The target is the polymerase nucleotidyl transferase domain-containing protein from Desulfarculus sp., or possibly one domain of it.

Target sequence: MSPQAVNSARAAQELAHRIAPVLRRFGVVRAGLFGSVARGEAGPASDVDLLVEYQPGRRLRLRDLVALHDEVERVAGRKAQVIEYRLLRERIRERVLAEQVPVL

Starting minibinder sequence: MARRYTIRRIHSGSMEGELLDGSEAYLRYALAVRVVGEDGEPAYVYLGLDVDEDGRLVAVAAELDEDSEIEMTEERLRELAEEVVRDLLR

A model of the two together, with the target as the first chain:
Amino acid sequence: MSPQAVNSARAAQELAHRIAPVLRRFGVVRAGLFGSVARGEAGPASDVDLLVEYQPGRRLRLRDLVALHDEVERVAGRKAQVIEYRLLRERIRERVLAEQVPVL
Amino acid sequence: MARRYTIRRIHSGSMEGELLDGSEAYLRYALAVRVVGEDGEPAYVYLGLDVDEDGRLVAVAAELDEDSEIEMTEERLRELAEEVVRDLLR
Repeated sequence: MSPQAVNSARAAQELAHRIAPVLRRFGVVRAGLFGSVARGEAGPASDVDLLVEYQPGRRLRLRDLVALHDEVERVAGRKAQVIEYRLLRERIRERVLAEQVPVL
Repeated sequence: MARRYTIRRIHSGSMEGELLDGSEAYLRYALAVRVVGEDGEPAYVYLGLDVDEDGRLVAVAAELDEDSEIEMTEERLRELAEEVVRDLLR
């Protein structure tokens, strides 16, 4: 494993640790980073791609969705995209789940 | 209008939402629009939007601050949502 790969893995895990407390406050029970951050290909301007699963039966108000996104972006220091696991496109599902870095 | 709201592309996945008529839909975008009420105090209108593949607005959900003096008709909320969609497509 190259020094570059080790540093990228550590960076993704550090980001996950910063995001996890935010997600717990909003009733998220499973989450993972995917995309360029998870693959170790993220640059300073890369968005954070985040998969979430909410507590069964949980319905978020619009203000809660906005607050969740704002807080994720605040602790991550960059723009974020938050997608529910159940909405992940079938064609890329297996690859994304295999590459994800667990947050919760 | 540029100072009336700050558009944040906060969510690009679909979430369950309740439309203005009480029916349920999946929403692609959620954002907060900062408006100024008749008393001059700022408040937020929270919007959930869905658009089709051509970028046309197909669904709107809205939530107003419960403590605000802001009143917005369904028609005004849809007009605001159309403005936001135009900005998103730029």

All structures and binding changes here come from a model's predictions of each variant's interface, and none has been measured.

Step 1 combines S12Y and Y46E, and predicted affinity falls sharply from that of the starting design, the initial reference. In the reference, binder S12 grazes target Q81 and V82, while Y46, on the binder's third strand, rests against target L62, R63 and V66. The variant cannot be placed reliably on the target. Crowding at position 12 or loss of the aromatic surface at 46 could be responsible.

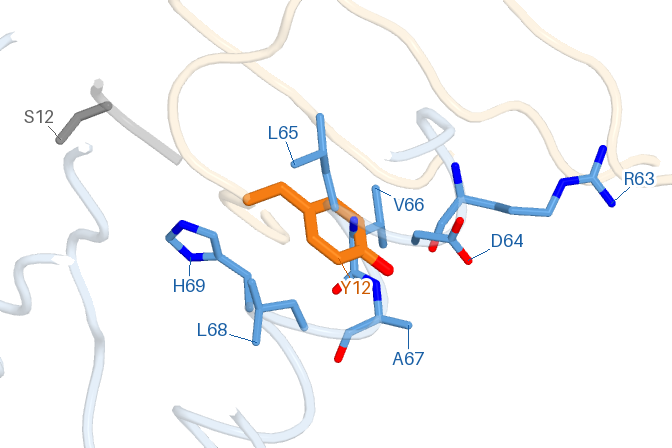
S12Y overlaid on the reference pose near target L65, V66 and H69, with the old side chain in gray, the new one in orange and target residues in blue. Here and below, any dashes link polar atoms that lie close in one sampled model; the description keeps to bonds found in a majority of the models.

Step 2, with M15H, E16N and Y46Q, gives a much poorer predicted binder. The mutations replace the methionine that lies against target L65, the glutamate that forms a salt bridge with target R86, and the tyrosine that covers target L62 and V66. No dependable binding mode emerges, so the cost cannot be divided among them.

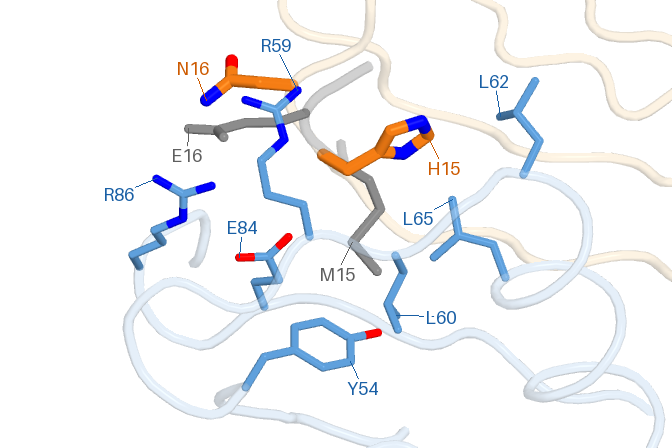
M15H and E16N overlaid on the reference pose, with target L65, E84 and R86.

Step 3 tests S12T alone, which is disfavored by the calculation. The serine, on the binder's first strand, only brushes target Q81 and V82, yet with threonine the placement of the binder becomes uncertain. Threonine usually suits a strand, so there may be little room here for its extra methyl group, though the contacts do not establish this.

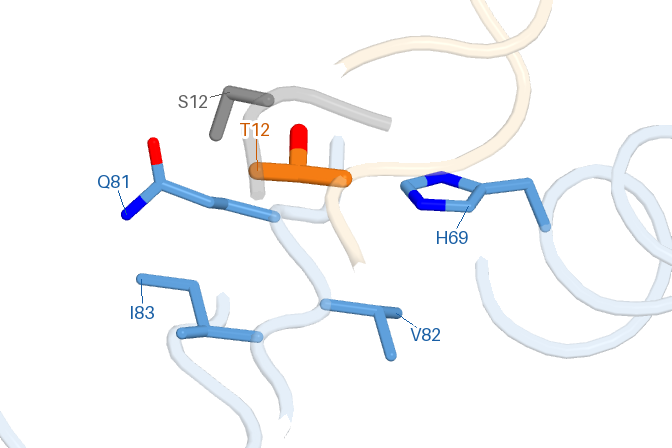
S12T overlaid on the reference pose, with target H69, Q81, V82 and I83.

In step 4, R9K, G17Y and L20P together raise predicted affinity, and the variant becomes the reference. Binder R9 has only a glancing contact with target E73, whereas K9 forms a salt bridge with target D70. Y17 lays a ring against target R61 and L62, where glycine made no lasting contact. Loop position 20 stays clear of the target with either residue. Binder H11 also engages target D70, and binder S12 gains a backbone hydrogen bond with target V82, as in sheet pairing. Both K9 and Y17 plausibly contribute, but this step does not separate them.

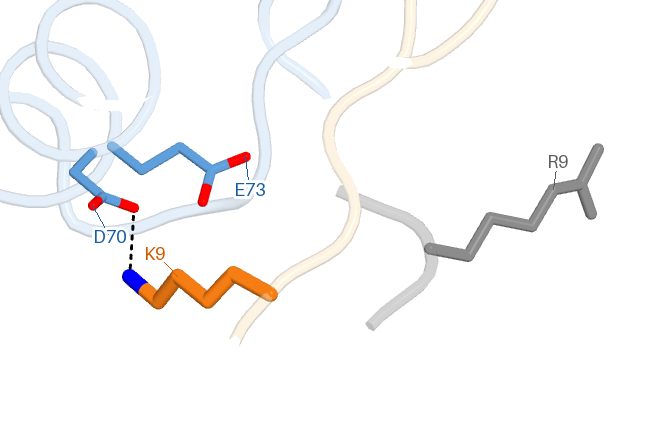
R9K beside target D70 and E73, with the earlier binder overlaid on the new pose.

Step 5 pairs H11M with L31D and is expected to reduce affinity greatly. In the reference, binder H11 sits against V66, H69 and D70 on a target helix and hydrogen-bonds to D70, while L31, on the second strand, just reaches target V66. The model finds no convincing arrangement for the variant. Methionine gives up the histidine's polar ring, and aspartate brings a charge to a hydrophobic position, so either could do harm.

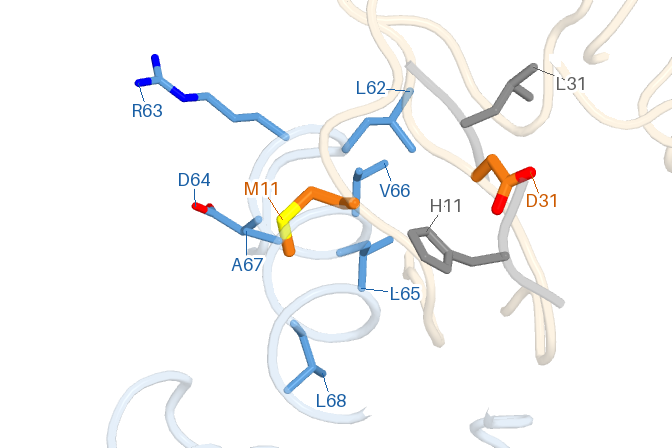
H11M and L31D overlaid on the reference pose, near target L62, L65 and V66.

Step 6 makes Y46R on its own, and predicted affinity drops steeply. The tyrosine spans target L62, R63 and V66, and with arginine there is no trustworthy pose. Because step 1 put an acid here and step 2 a neutral amide, also with large losses, the missing ring is a more economical explanation than any particular charge. Only this step isolates the position, however.

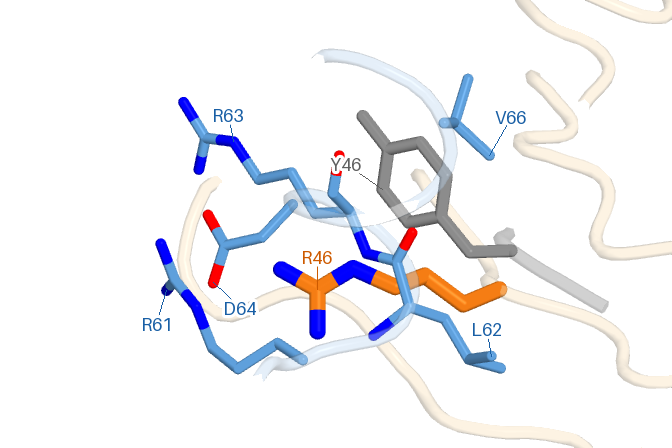
Y46R overlaid on the reference pose, with target R61, L62, R63 and V66.

With H11R, S12K and Y46R, step 7 is strongly disfavored by the calculation. In the reference, binder H11 contacts the target helix, the S12 backbone hydrogen-bonds to target H69 and V82, and Y46 covers the patch around target L62. The variant has no well-defined position on the target. Y46R already causes a large loss alone, so little can be learned about the other two mutations.

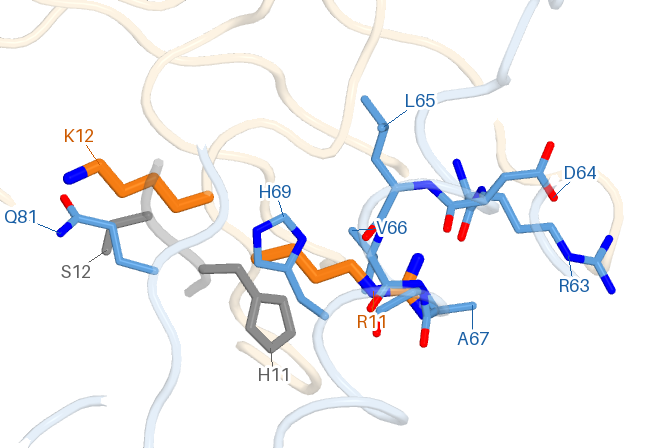
S12K and H11R overlaid on the reference pose, with target V66, H69 and Q81.

Step 8 introduces Y17E and L47Y, and the result is a far poorer predicted binder. Binder Y17 lies on target R61 and L62, and L47, on the third strand, is at the fringe of target L62. The new contacts are unknown because the complex is not reliably modelled. Glutamate might in principle pair with target R61, but it offers little cover for the leucine, and the larger residue at 47 may also fit badly.

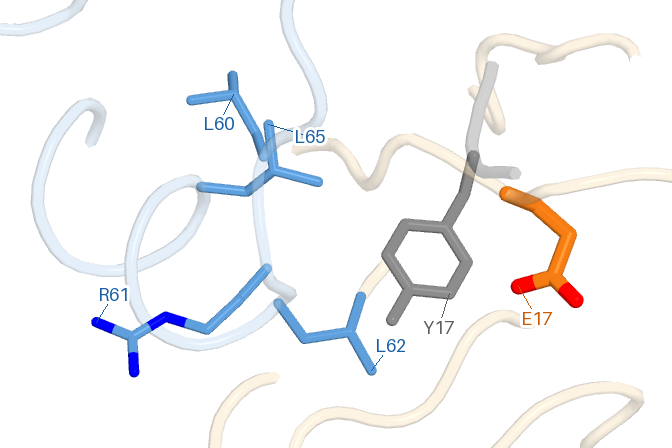
Y17E overlaid on the reference pose, with target L60, R61, L62 and L65.

In step 9, E16I is expected to enhance affinity, and it is carried forward into the reference. The isoleucine keeps the glutamate's backbone hydrogen bond to target E84 and its packing against target R86 and L87, but gives up the salt bridge with R86. That charge pair is evidently dispensable in the model. A branched hydrophobic side chain probably suits both the binder strand and the nonpolar surface formed by the target's leucine and arginine stem.

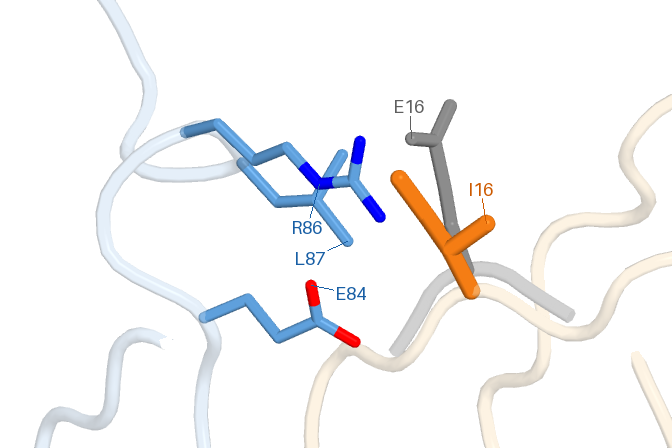
E16I beside target E84, R86 and L87.

Step 10 tries Y17L, and predicted affinity falls a long way. Leucine still touches target L62 but no longer reaches target R61. Binder S12 and S14 lose their backbone hydrogen bonds with target V82, and binder K9 loses a salt bridge with target E73 while coming to rest against D70. Hydrophobicity alone therefore seems insufficient at position 17. The tyrosine may hold one end of the strand so that the rest pairs with the target.

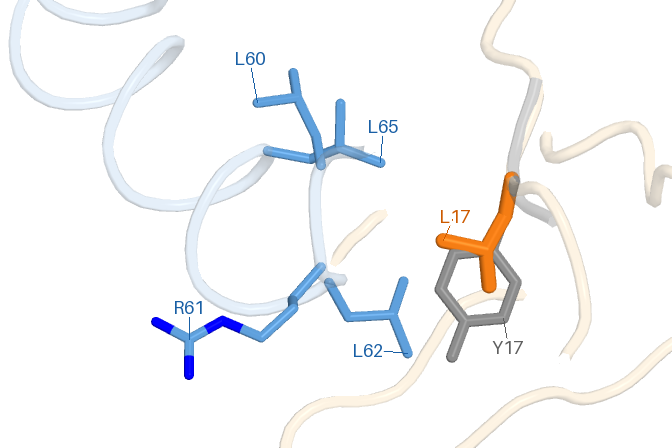
Y17L beside target L60, R61, L62 and L65.

Step 11 makes A30V, which yields a better predicted binder and becomes the reference. On the binder's second strand, alanine only skims target V66, whereas valine settles against both L65 and V66. Binder H11 also gains a hydrogen bond to target E73. The added methyl groups likely fill space over the hydrophobic face of the target helix.

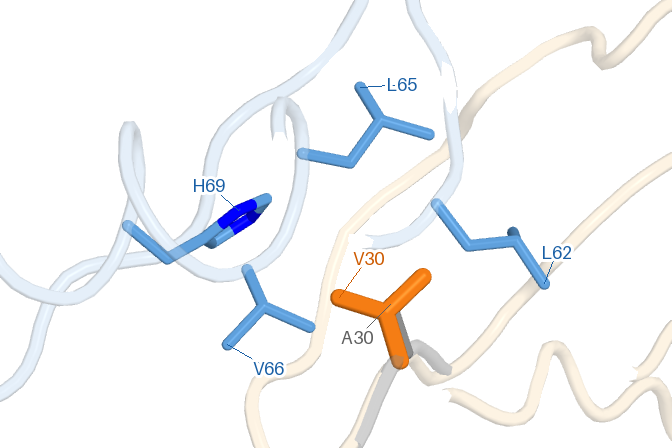
A30V beside target L62, L65, V66 and H69.

Step 12 combines K9E, H11Q and A61G, and the calculation disfavors it heavily. Binder K9 forms a salt bridge with target E73, whereas E9 places a negative charge near target D70. Q11 retains contact with target H69 and the hydrogen bond to D70, but loses the histidine's contacts with V66 and E73. Position 61, on the binder's fourth strand, remains marginal to target L62. Among other shifts, binder S12 loses its backbone bond with target V82, and binder Y17 leaves target R61. Charge repulsion is a likely contributor, although no mutation is isolated.

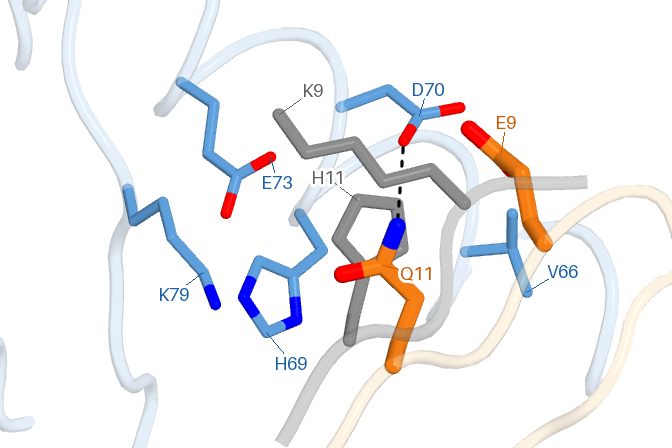
H11Q and K9E beside target V66, H69, D70 and E73.

Predicted affinity rises in step 13 with G13I and I70A, and both enter the reference. Binder G13 makes only slight contact with target V82 and I83, while I13 nestles against target L65 and H69. Loop position 70 has no persistent target contact before or after. Binder K9 adds a salt bridge with target D70, S12 meets target Q81, and H11 trades its contacts with target D70 and E73 for a hydrogen bond to H69. The new isoleucine packing is the more visible explanation, but an indirect effect of I70A cannot be excluded.

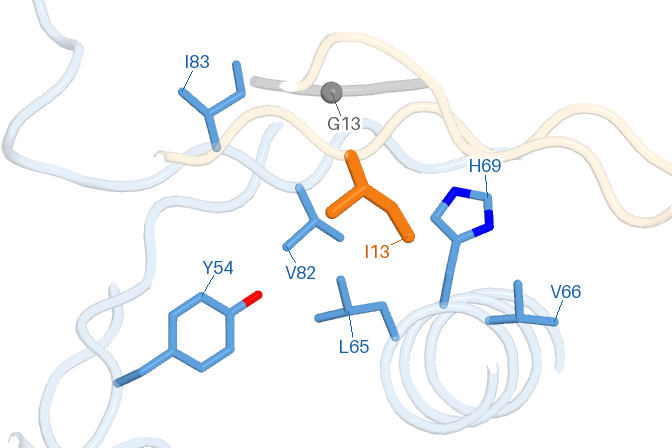
G13I beside target L65, H69, V82 and I83.

Step 14, Y26M, leaves predicted affinity essentially unchanged, and the reference keeps its tyrosine. Either side chain lies against target L87 from the binder's second strand, although in the variant binder Y17 loses touch with target R61. Position 26 appears to supply nonpolar contact without needing a ring.

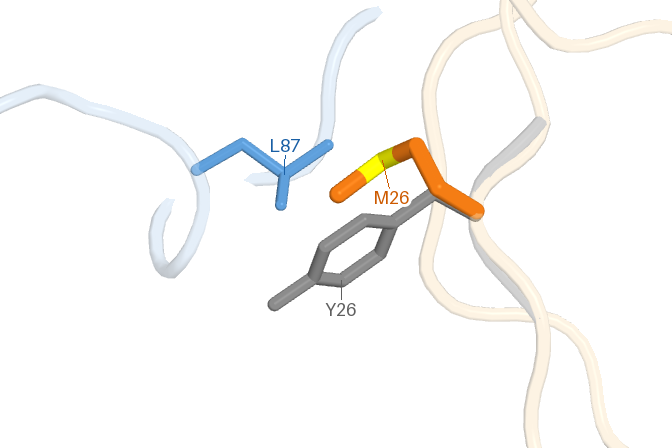
Y26M beside target L87.

In step 15, E18L is neither favored nor disfavored by the calculation and is not adopted. The glutamate lies along target R59 and forms a salt bridge with it. Leucine keeps the packing and adds a hydrogen bond through its backbone, while binder P20 contacts R59 and binder E63 takes over the salt bridge. These replacements may offset the lost charge.

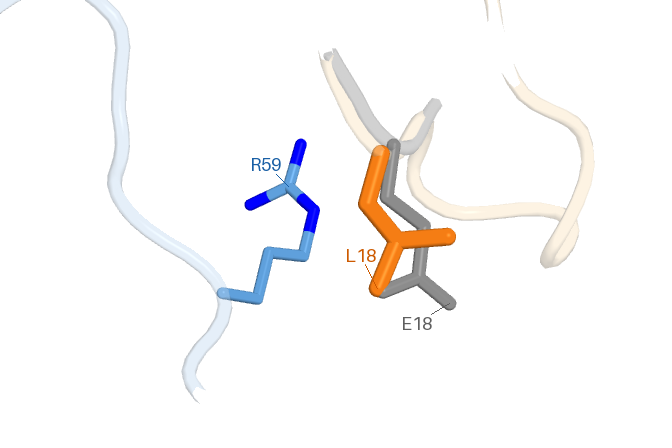
E18L beside target R59.

Step 16 pairs S12M with I16D, and a large drop in affinity is predicted. M12 still touches target Q81, but the backbone hydrogen bond with target V82 is gone. D16 keeps the isoleucine's packing partners and its backbone bond to target E84, and exchanges a backbone bond to target R86 for a salt bridge. Binder I13 loses target L65 as H11 shifts from bonding with target H69 to D70. Weaker strand pairing is a plausible cause, and either mutation could produce it.

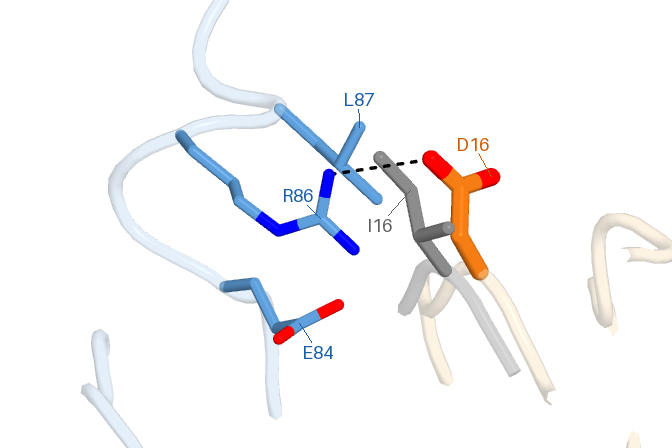
I16D beside target E84, R86 and L87.

The best design overall is the one from step 13. It carries R9K, G13I, E16I, G17Y, L20P, A30V and I70A, has a confidently modelled interface, and is a far better predicted binder than the starting design.

Final sequence: MARRYTIRKIHSISMIYELPDGSEAYLRYVLAVRVVGEDGEPAYVYLGLDVDEDGRLVAVAAELDEDSEAEMTEERLRELAEEVVRDLLR

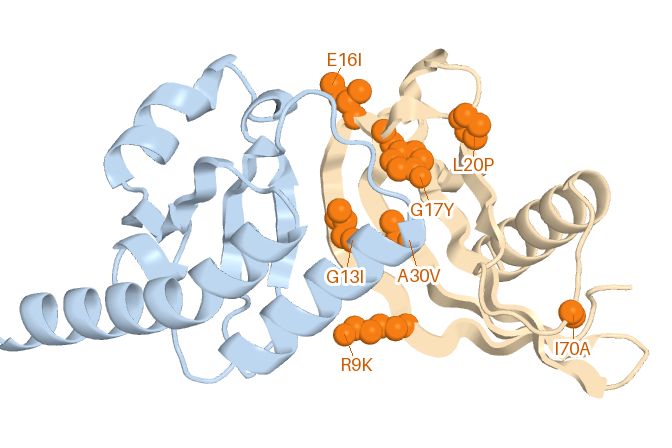
The whole final complex, with the target in pale blue, the binder in pale orange and side chains that differ from the start as orange spheres.

For this target, the predictions favor a binder strand that pairs with the backbone of target V82 and E84, through binder S12, S14 and I16, while side chains cover the neighboring helix. Position 12 does best as serine, since even threonine is disfavored. Nonpolar I13, M15 and V30 together cover target L62, L65, V66 and H69, and isoleucine at 16 is preferred to glutamate against target R86 and L87.

Two binder tyrosines appear especially important. Y17 lies on target R61, L62 and L65 and hydrogen-bonds to the backbone of L60 and L62, while Y46 covers target L62, R63 and V66. The favored designs also keep histidine at 11 against target H69 and lysine at 9 facing target D70 and E73, although neither is tested alone. Binder E18, D65, E66 and D67 meet target R59, R61 and R63 with opposite charges. Positions 18 and 26 each tolerate a hydrophobic replacement.

The calculations argue against removing either tyrosine ring at 17 or 46 and against enlarging residue 12. Less conclusively, they also disfavor an acid at 9, a replacement for H11, and giving up the isoleucine at 16 for a salt bridge.